Mutating a nanobody against TusB

The nanobody covers a largely hydrophobic surface where a helix lies beside beta strands. This surface belongs to the target, the archaeal sulfurtransferase complex subunit TusB. All structures here are modeled, so every effect on binding is a prediction rather than a measurement.

Target sequence: MKTILFLNKLDPQAISLAEALREKGEEVDAVLIQDAVYLALRGGRYSADVERAVENGVRFYLLENDVEKRGIRHKLTADPELVDYDALVELLLREDRRVLNL

Starting nanobody: QVQLQESGGGLVQAGGSLRLSCAASGSIRGILYTGWYRQAPGKQRELLASIIIFDLTGYADSVKDRFTISRDNAKNTVYLQINSLKPEDTAVYYCNSLLELSEDDFENYWGQGTQVTVSS

In silico complex, binder last:
């Protein structure tokens, strides 16, 4: 099972959910948009949680436009993948997945 | 049984407008993606506009100032407002949607198309 978590809010409980799904053996992509991109801010309140989630196999995708608008492109922890709108659409259209909006 | 149906096409004068609808029917939990496409005779089908969750939208450069995509989740319907129409916009317009059927079941569907004809 592959799960995509879409997040538009600064909500650390979504990281805990992602890790719980990984413990069940699911593939997990976490897509961060709008203010949720701040979860990956290096040295931020939740950077250690994101780093731990990456170590546990969660893959993070941040909408590039939201990162650029906020001036944090070079301030992200855990080297997440920056994606444009078209790449997000491609992630959604992959087969054999569920999508959770948080 | 799940289906997509386009409506709202027709004959319109150049400079006019139409609102196309893409309605999902049947037992669905939601719409994750809808893309509006068109195909003119002898041409490849082209993507015009798309909308995904949280109402993020994207547009082809050729139409971004004239077309607007939107959705009504209560009606499971996605709209394409097409303004300032030109004869070169004449085509069959199709919607393609990724629908959530159940927690673990996501399926991609195409509609049958709706004809838009723009006279000069």
């Amino acid at each position: 099972m592959k799960t995509i978590l879409f997040l538009n809010k600064l909500d650390p409980q979504a990281i805990s959910l992602a890790e719980a799904l990984r413990e069940k053996g699911e593939e997990v992509d976490a897509v961060l948009i709008q203010d949720a991109v701040y979860l990956a801010l290096r040295g931020g309140r939740y950077s250690a949680d994101v780093e731990r989630a990456v170590e546990n196999g969660v893959r993070f995708y941040l909408l590039e436009n939201d990162v650029e608008k906020r001036g944090i492109r070079h301030k992200l922890t855990a080297d997440p993948e920056l994606v444009d709108y078209d790449a997000l659409v491609e992630l959604l259209l992959r087969e054999d997945r569920r999508v959770l909006n948080l | 049984q799940v289906q997509l149906q386009e409506s709202g096409g027709g004959l319109v004068q150049a400079g006019g407008s139409l609102r196309l609808s893409c309605a999902a029917s049947g037992s669905i939990r939601g719409i994750l993606y809808t893309g509006w496409y068109r195909q003119a005779p002898g041409k490849q089908r082209e993507l015009l506009a798309s909308i995904i969750i949280f109402d993020l939208t994207g547009y082809a450069d050729s139409v971004k100032d004239r077309f607007t995509i939107s959705r009504d989740n209560a009606k499971n319907t996605v709209y394409l407002q097409i303004n300032s129409l030109k004869p070169e916009d004449t085509a069959v317009y199709y919607c393609n949607s990724l629908l959530e059927l159940s927690e673990d079941d996501f399926e991609n569907y195409w509609g049958q198309g709706t004809q838009v004809t723009v006279s000069s």

Numbering runs sequentially along each chain, without an antibody scheme. Each candidate mutates the reference, meaning the best binder so far. Initially, binder Y33 in the CDR1 loop and L98 in CDR3 rest on the target helix, while S50, I52 and L56 in CDR2 gather around target Y85.

Q: Is predicted binding worse or better with I53->L, T57->Q and N108->Q?

A: Better. In CDR3, N108 only grazes target L93, whereas the longer Q108 lies against it and hydrogen-bonds to its backbone. In CDR2, L53 keeps the contact with target F6 and adds N8, while position 57 still just brushes target Y85. The pose shifts: binder G58 gains a backbone hydrogen bond to target Y85, and binder F54 leaves target F6 and N8. No mutation can be credited alone, and all three enter the reference.

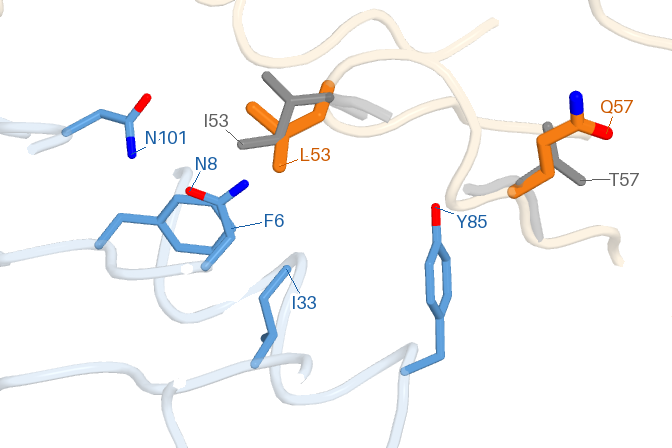
I53->L and T57->Q near target F6, N8 and Y85, with old side chains gray, new ones orange and target residues blue. The close-ups each come from a single predicted structure, whose polar contacts are dashed; a bond that most other predictions lack is treated as absent in the text.

Q: What is the net effect on modeled binding when the reference takes S50->K and F106->Y?

A: A large net loss. Binder S50 hydrogen-bonds to target Y85, and F106 in CDR3 pairs backbones with target V99 while touching N101. A long, charged lysine may not fit the serine's place, but the candidate has no reliable pose to show which mutation is responsible. The reference stays.

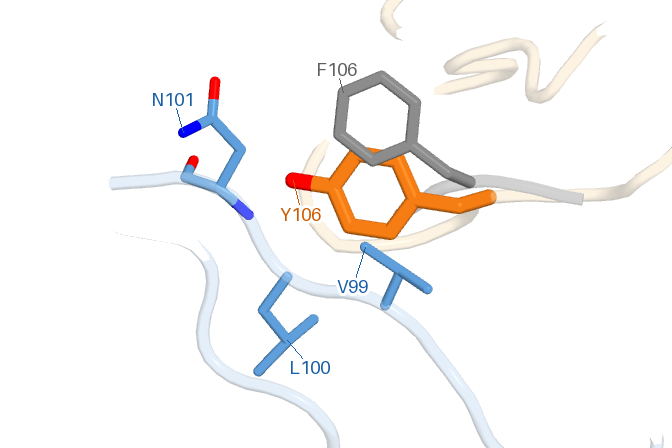
F106->Y beside target V99, L100 and N101, overlaid on the reference pose.

Q: Can you tell me whether binding is expected to get worse or better with Y33->F and S50->Y?

A: Much worse, most likely. Binder Y33, which rests on target V89 and L93, loses its hydroxyl, and a bulky ring replaces the serine at target Y85. Crowding is plausible, though the new contacts are uncertain. Neither mutation is kept.

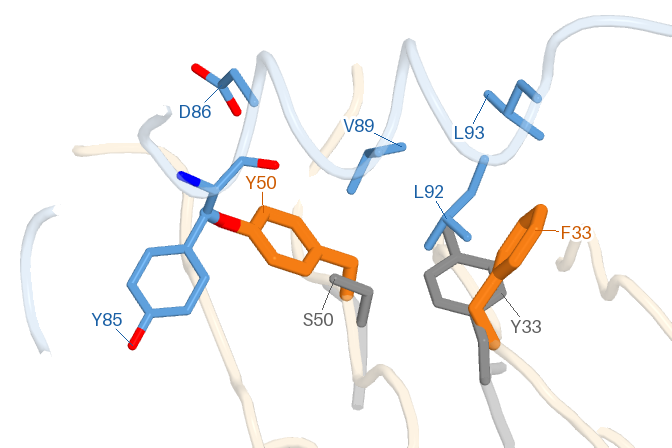
Y33->F and S50->Y near target Y85, V89 and L93.

Q: If G58->Y were adopted, would it be worth keeping for binding?

A: No, predicted binding declines sharply. The backbone of this CDR2 glycine hydrogen-bonds to target Y85, and with tyrosine no dependable pose emerges. The close approach may need glycine's small size or backbone freedom.

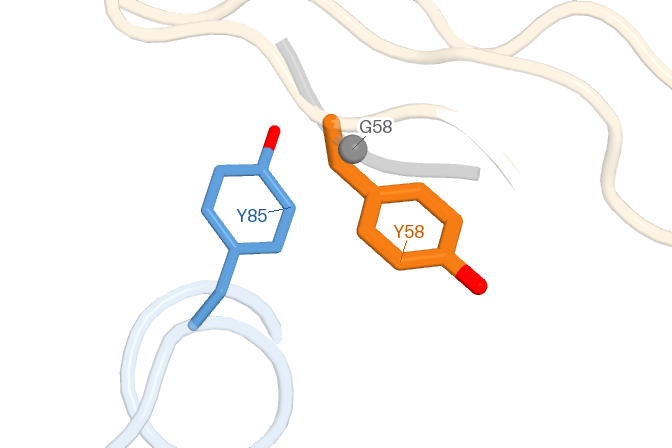
G58->Y beside target Y85.

Q: Is computed binding worse or better with D55->G and D104->L?

A: Worse. Position 55 in CDR2 loses its faint touch on target Q34. In CDR3, D104 skims target V99 through N101, whereas leucine settles on target L100. Elsewhere some contacts form, but binder L53 leaves target N8 and binder G58 loses its hydrogen bond. Those losses may outweigh the added hydrophobic contact, and the reference stands.

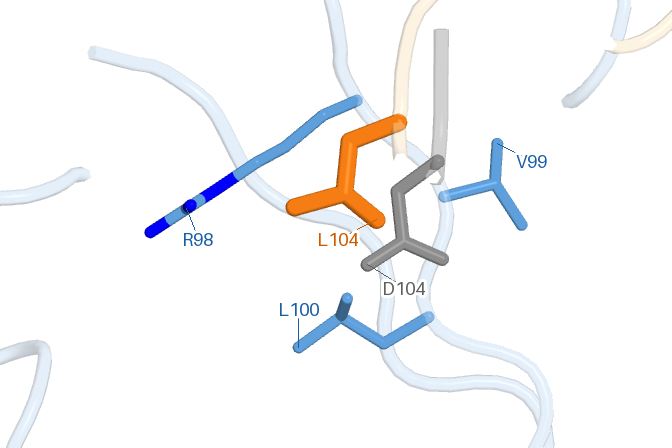
D104->L near target R98, V99 and L100.

Q: What is the net effect on predicted binding of I52->T, L98->F and F106->M?

A: A large net loss. Binder I52 sits among target F6, Y85, L88 and L92, a greasy cluster that probably suits polar threonine poorly. The candidate also alters binder L98, on target L92 and L93, and binder F106, on the target strand. It cannot be placed reliably, so the cause stays open, and it is dropped.

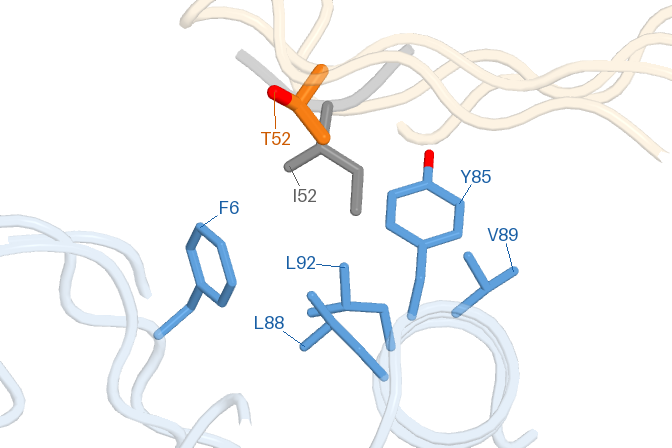
I52->T among target F6, Y85, L88 and L92, overlaid on the reference pose.

Q: Can you say whether modeled binding gets worse or better with N96->F?

A: Most likely neither. This CDR3 asparagine hardly reaches target L93, while phenylalanine lies against it. Other contacts are traded and binder G58 loses its hydrogen bond to target Y85, perhaps canceling the gain. The reference keeps N96.

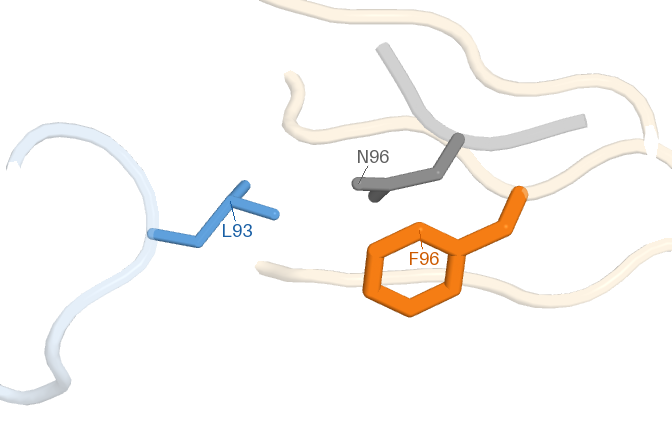
N96->F beside target L93.

Q: Would D104->N and Q108->Y be worth keeping for binding?

A: No, computed binding falls steeply. Binder position 104, in light contact with the target strand, loses its charge, and position 108 loses the amide that bonds to the backbone of target L93. The latter looks more costly, but the mutations come together and give no trustworthy pose.

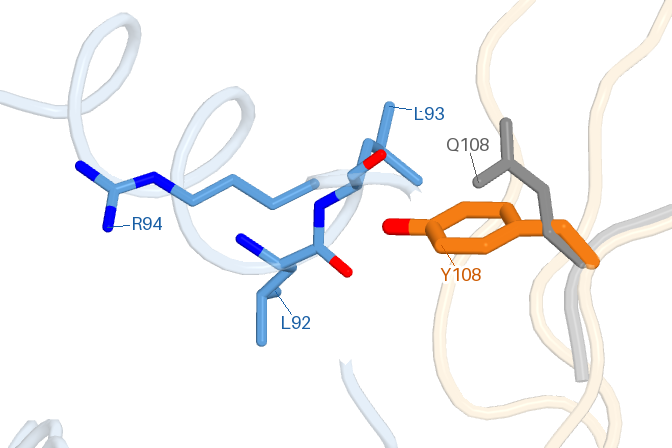
Q108->Y near target L92, L93 and R94, overlaid on the reference pose.

Q: Is binding predicted to be worse or better with S50->Y alone?

A: Much worse. The serine's hydrogen bonding to target Y85 gives way to an uncertain pose, so this mutation does harm even without Y33->F. There seems to be too little room for a ring against the target helix. S50 stays.

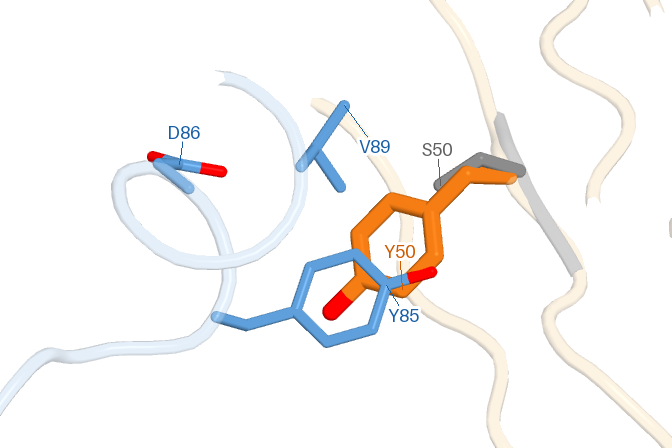
S50->Y near target Y85, D86 and V89, overlaid on the reference pose.

Q: What is the net effect on computed binding when the reference takes Y33->L, G58->F and F106->V?

A: A heavy net loss. The original residues meet target V89 and L93, Y85, and V99 and N101, respectively, and the replacements have no settled contacts. A ring at binder position 58 echoes G58->Y and could suffice, so little can be concluded about the other two. All are discarded.

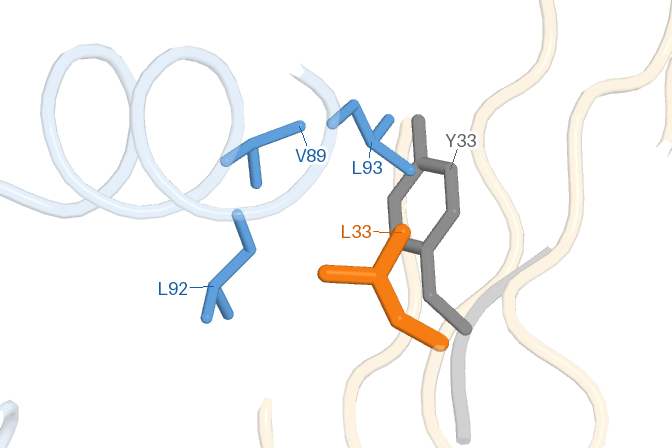
Y33->L near target V89, L92 and L93.

Q: Can you tell me whether predicted binding gets worse or better with S50->N and I52->V?

A: Worse, most likely. Binder N50 preserves the hydrogen bonds to target Y85 and also leans on it. The shorter V52, however, retains only target Y85, losing F6, L88 and L92. An underfilled hydrophobic cluster is a likely cause, although the asparagine may contribute. The reference is unchanged.

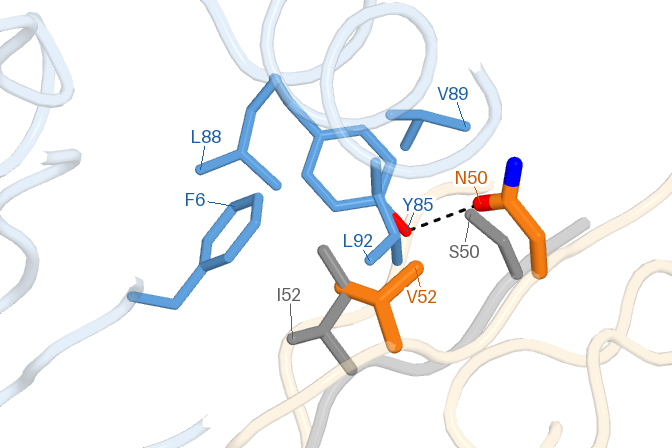
S50->N and I52->V near target F6, Y85, L88 and L92.

Q: If Q108->F were adopted, would it be worth keeping?

A: No, modeled binding declines greatly. Binder Q108 both touches target L93 and hydrogen-bonds to its backbone. Phenylalanine's side chain cannot make that bond, and no convincing pose results. Together with the Q108->Y candidate, this suggests that the end of the target helix prefers an amide to a ring.

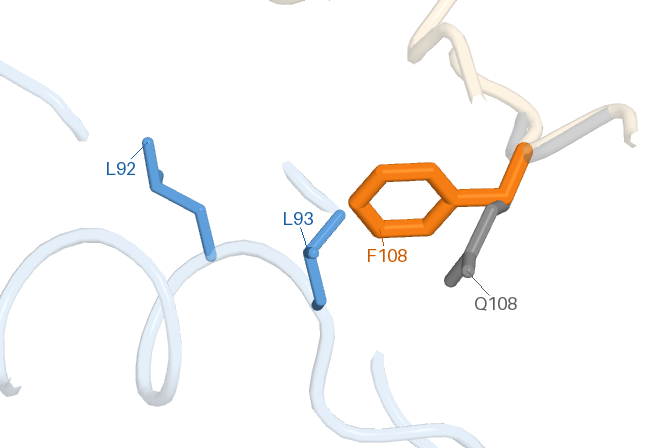
Q108->F near target L92 and L93, overlaid on the reference pose.

Q: Is expected binding worse or better with Y33->D, L53->T and L56->I?

A: Much worse. Aspartate brings a charge to where binder Y33 meets hydrophobic target V89 and L93. Threonine shortens the side chain facing target F6 and N8, and isoleucine changes the branching at target L63 and Y85. Any of these could hurt, and the pose is too uncertain to choose among them. None is kept.

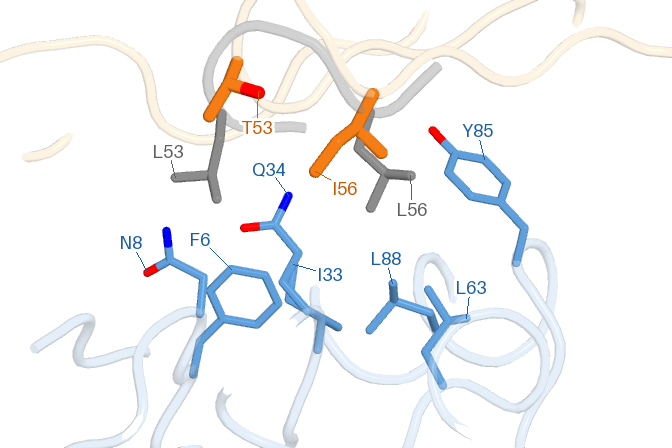
L53->T and L56->I near target F6, N8, L63 and Y85, overlaid on the reference pose.

Q: What is the net effect on predicted binding of F106->S?

A: A large net gain. Binder F106 covers target V99 and N101 and pairs with the V99 backbone. Serine gives up the ring's contacts but still hydrogen-bonds to that backbone. Binder L98 now reaches target V99, and binder L32 trades target F6 for N101. A small polar residue may let its neighbors settle against the strand, which the earlier tyrosine, methionine and valine, never tried alone, might not allow. This candidate becomes the reference.

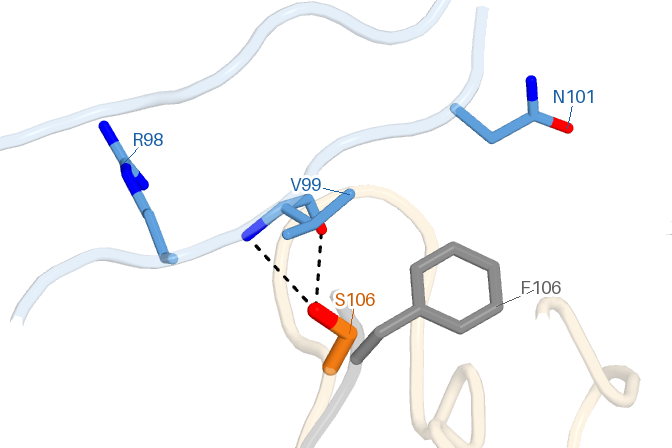
F106->S beside target R98, V99 and N101.

Q: Can you say whether computed binding gets worse or better with L98->M and Q108->S?

A: Much worse, most likely. Binder L98 bridges target L92 and V99, which flexible methionine may do less well, and serine may be too short for glutamine's bond to target L93. No firm pose is available to check either idea, and the reference holds.

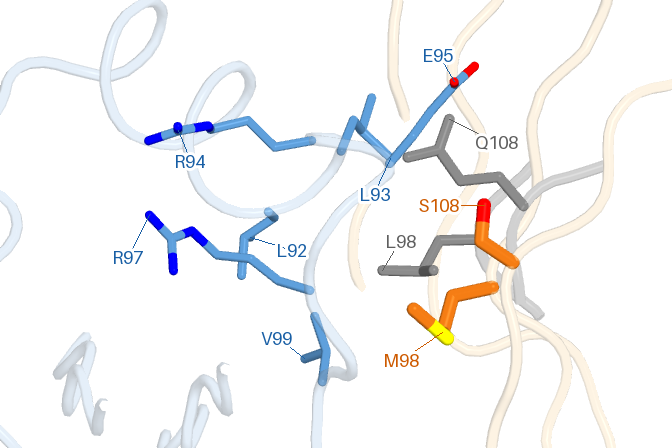
L98->M and Q108->S near target L92, L93 and V99.

Q: Would L32->I and E100->Q be worth keeping for binding?

A: Yes, predicted binding improves. In CDR1, L32 touches only target N101, while I32 also reaches hydrophobic F6 and V99. In CDR3, E100 merely brushes target N101, whereas Q100 hydrogen-bonds to its backbone and rests on target L100. Unlike glutamate, the neutral amide can donate a hydrogen bond, which may help. The mutations share the credit and both are kept.

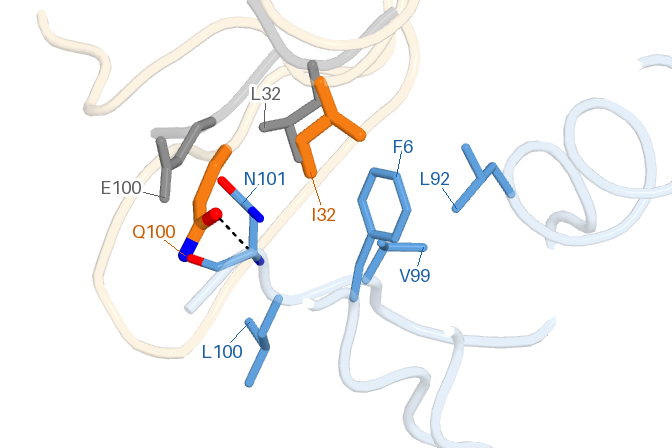
L32->I and E100->Q near target F6, V99, L100 and N101.

This last candidate is the best overall, with far better predicted binding than the start and a confidently modeled interface. It carries L32->I, I53->L, T57->Q, E100->Q, F106->S and N108->Q.

Final nanobody: QVQLQESGGGLVQAGGSLRLSCAASGSIRGIIYTGWYRQAPGKQRELLASIILFDLQGYADSVKDRFTISRDNAKNTVYLQINSLKPEDTAVYYCNSLLQLSEDDSEQYWGQGTQVTVSS

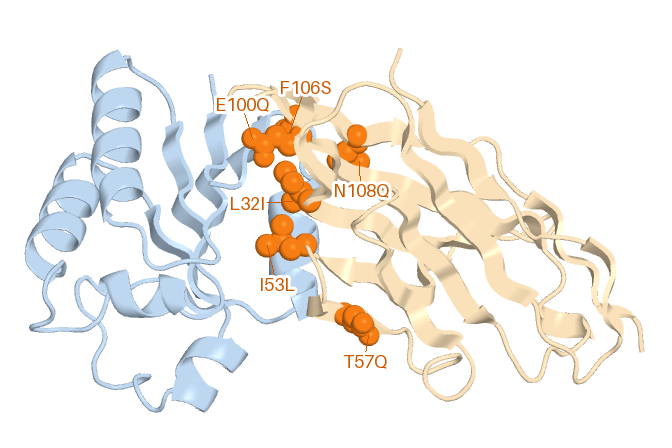
The final complex, with the target pale blue, the binder pale orange and side chains that differ from the start as orange spheres.

Against this target, the predictions favor a hydrophobic center edged with hydrogen bonds. Binder I52 fills the cluster of target F6, Y85, L88 and L92, supported by the binder's aliphatic I32, L53, L56 and L98 and aromatic Y33. Beside target Y85, they favor the binder's small S50 and G58. Along the target backbone at L93, V99 and N101, they favor neutral polar partners: binder Q108, S106 and Q100, with S106 the only gain traced to a single mutation.

The predictions argue most directly against aromatic rings at binder positions 50, 58, 106 and 108. Less certainly, because the evidence comes from combined mutations, they discourage shortening binder I52 or Q108, replacing L98, or putting a charge at position 33.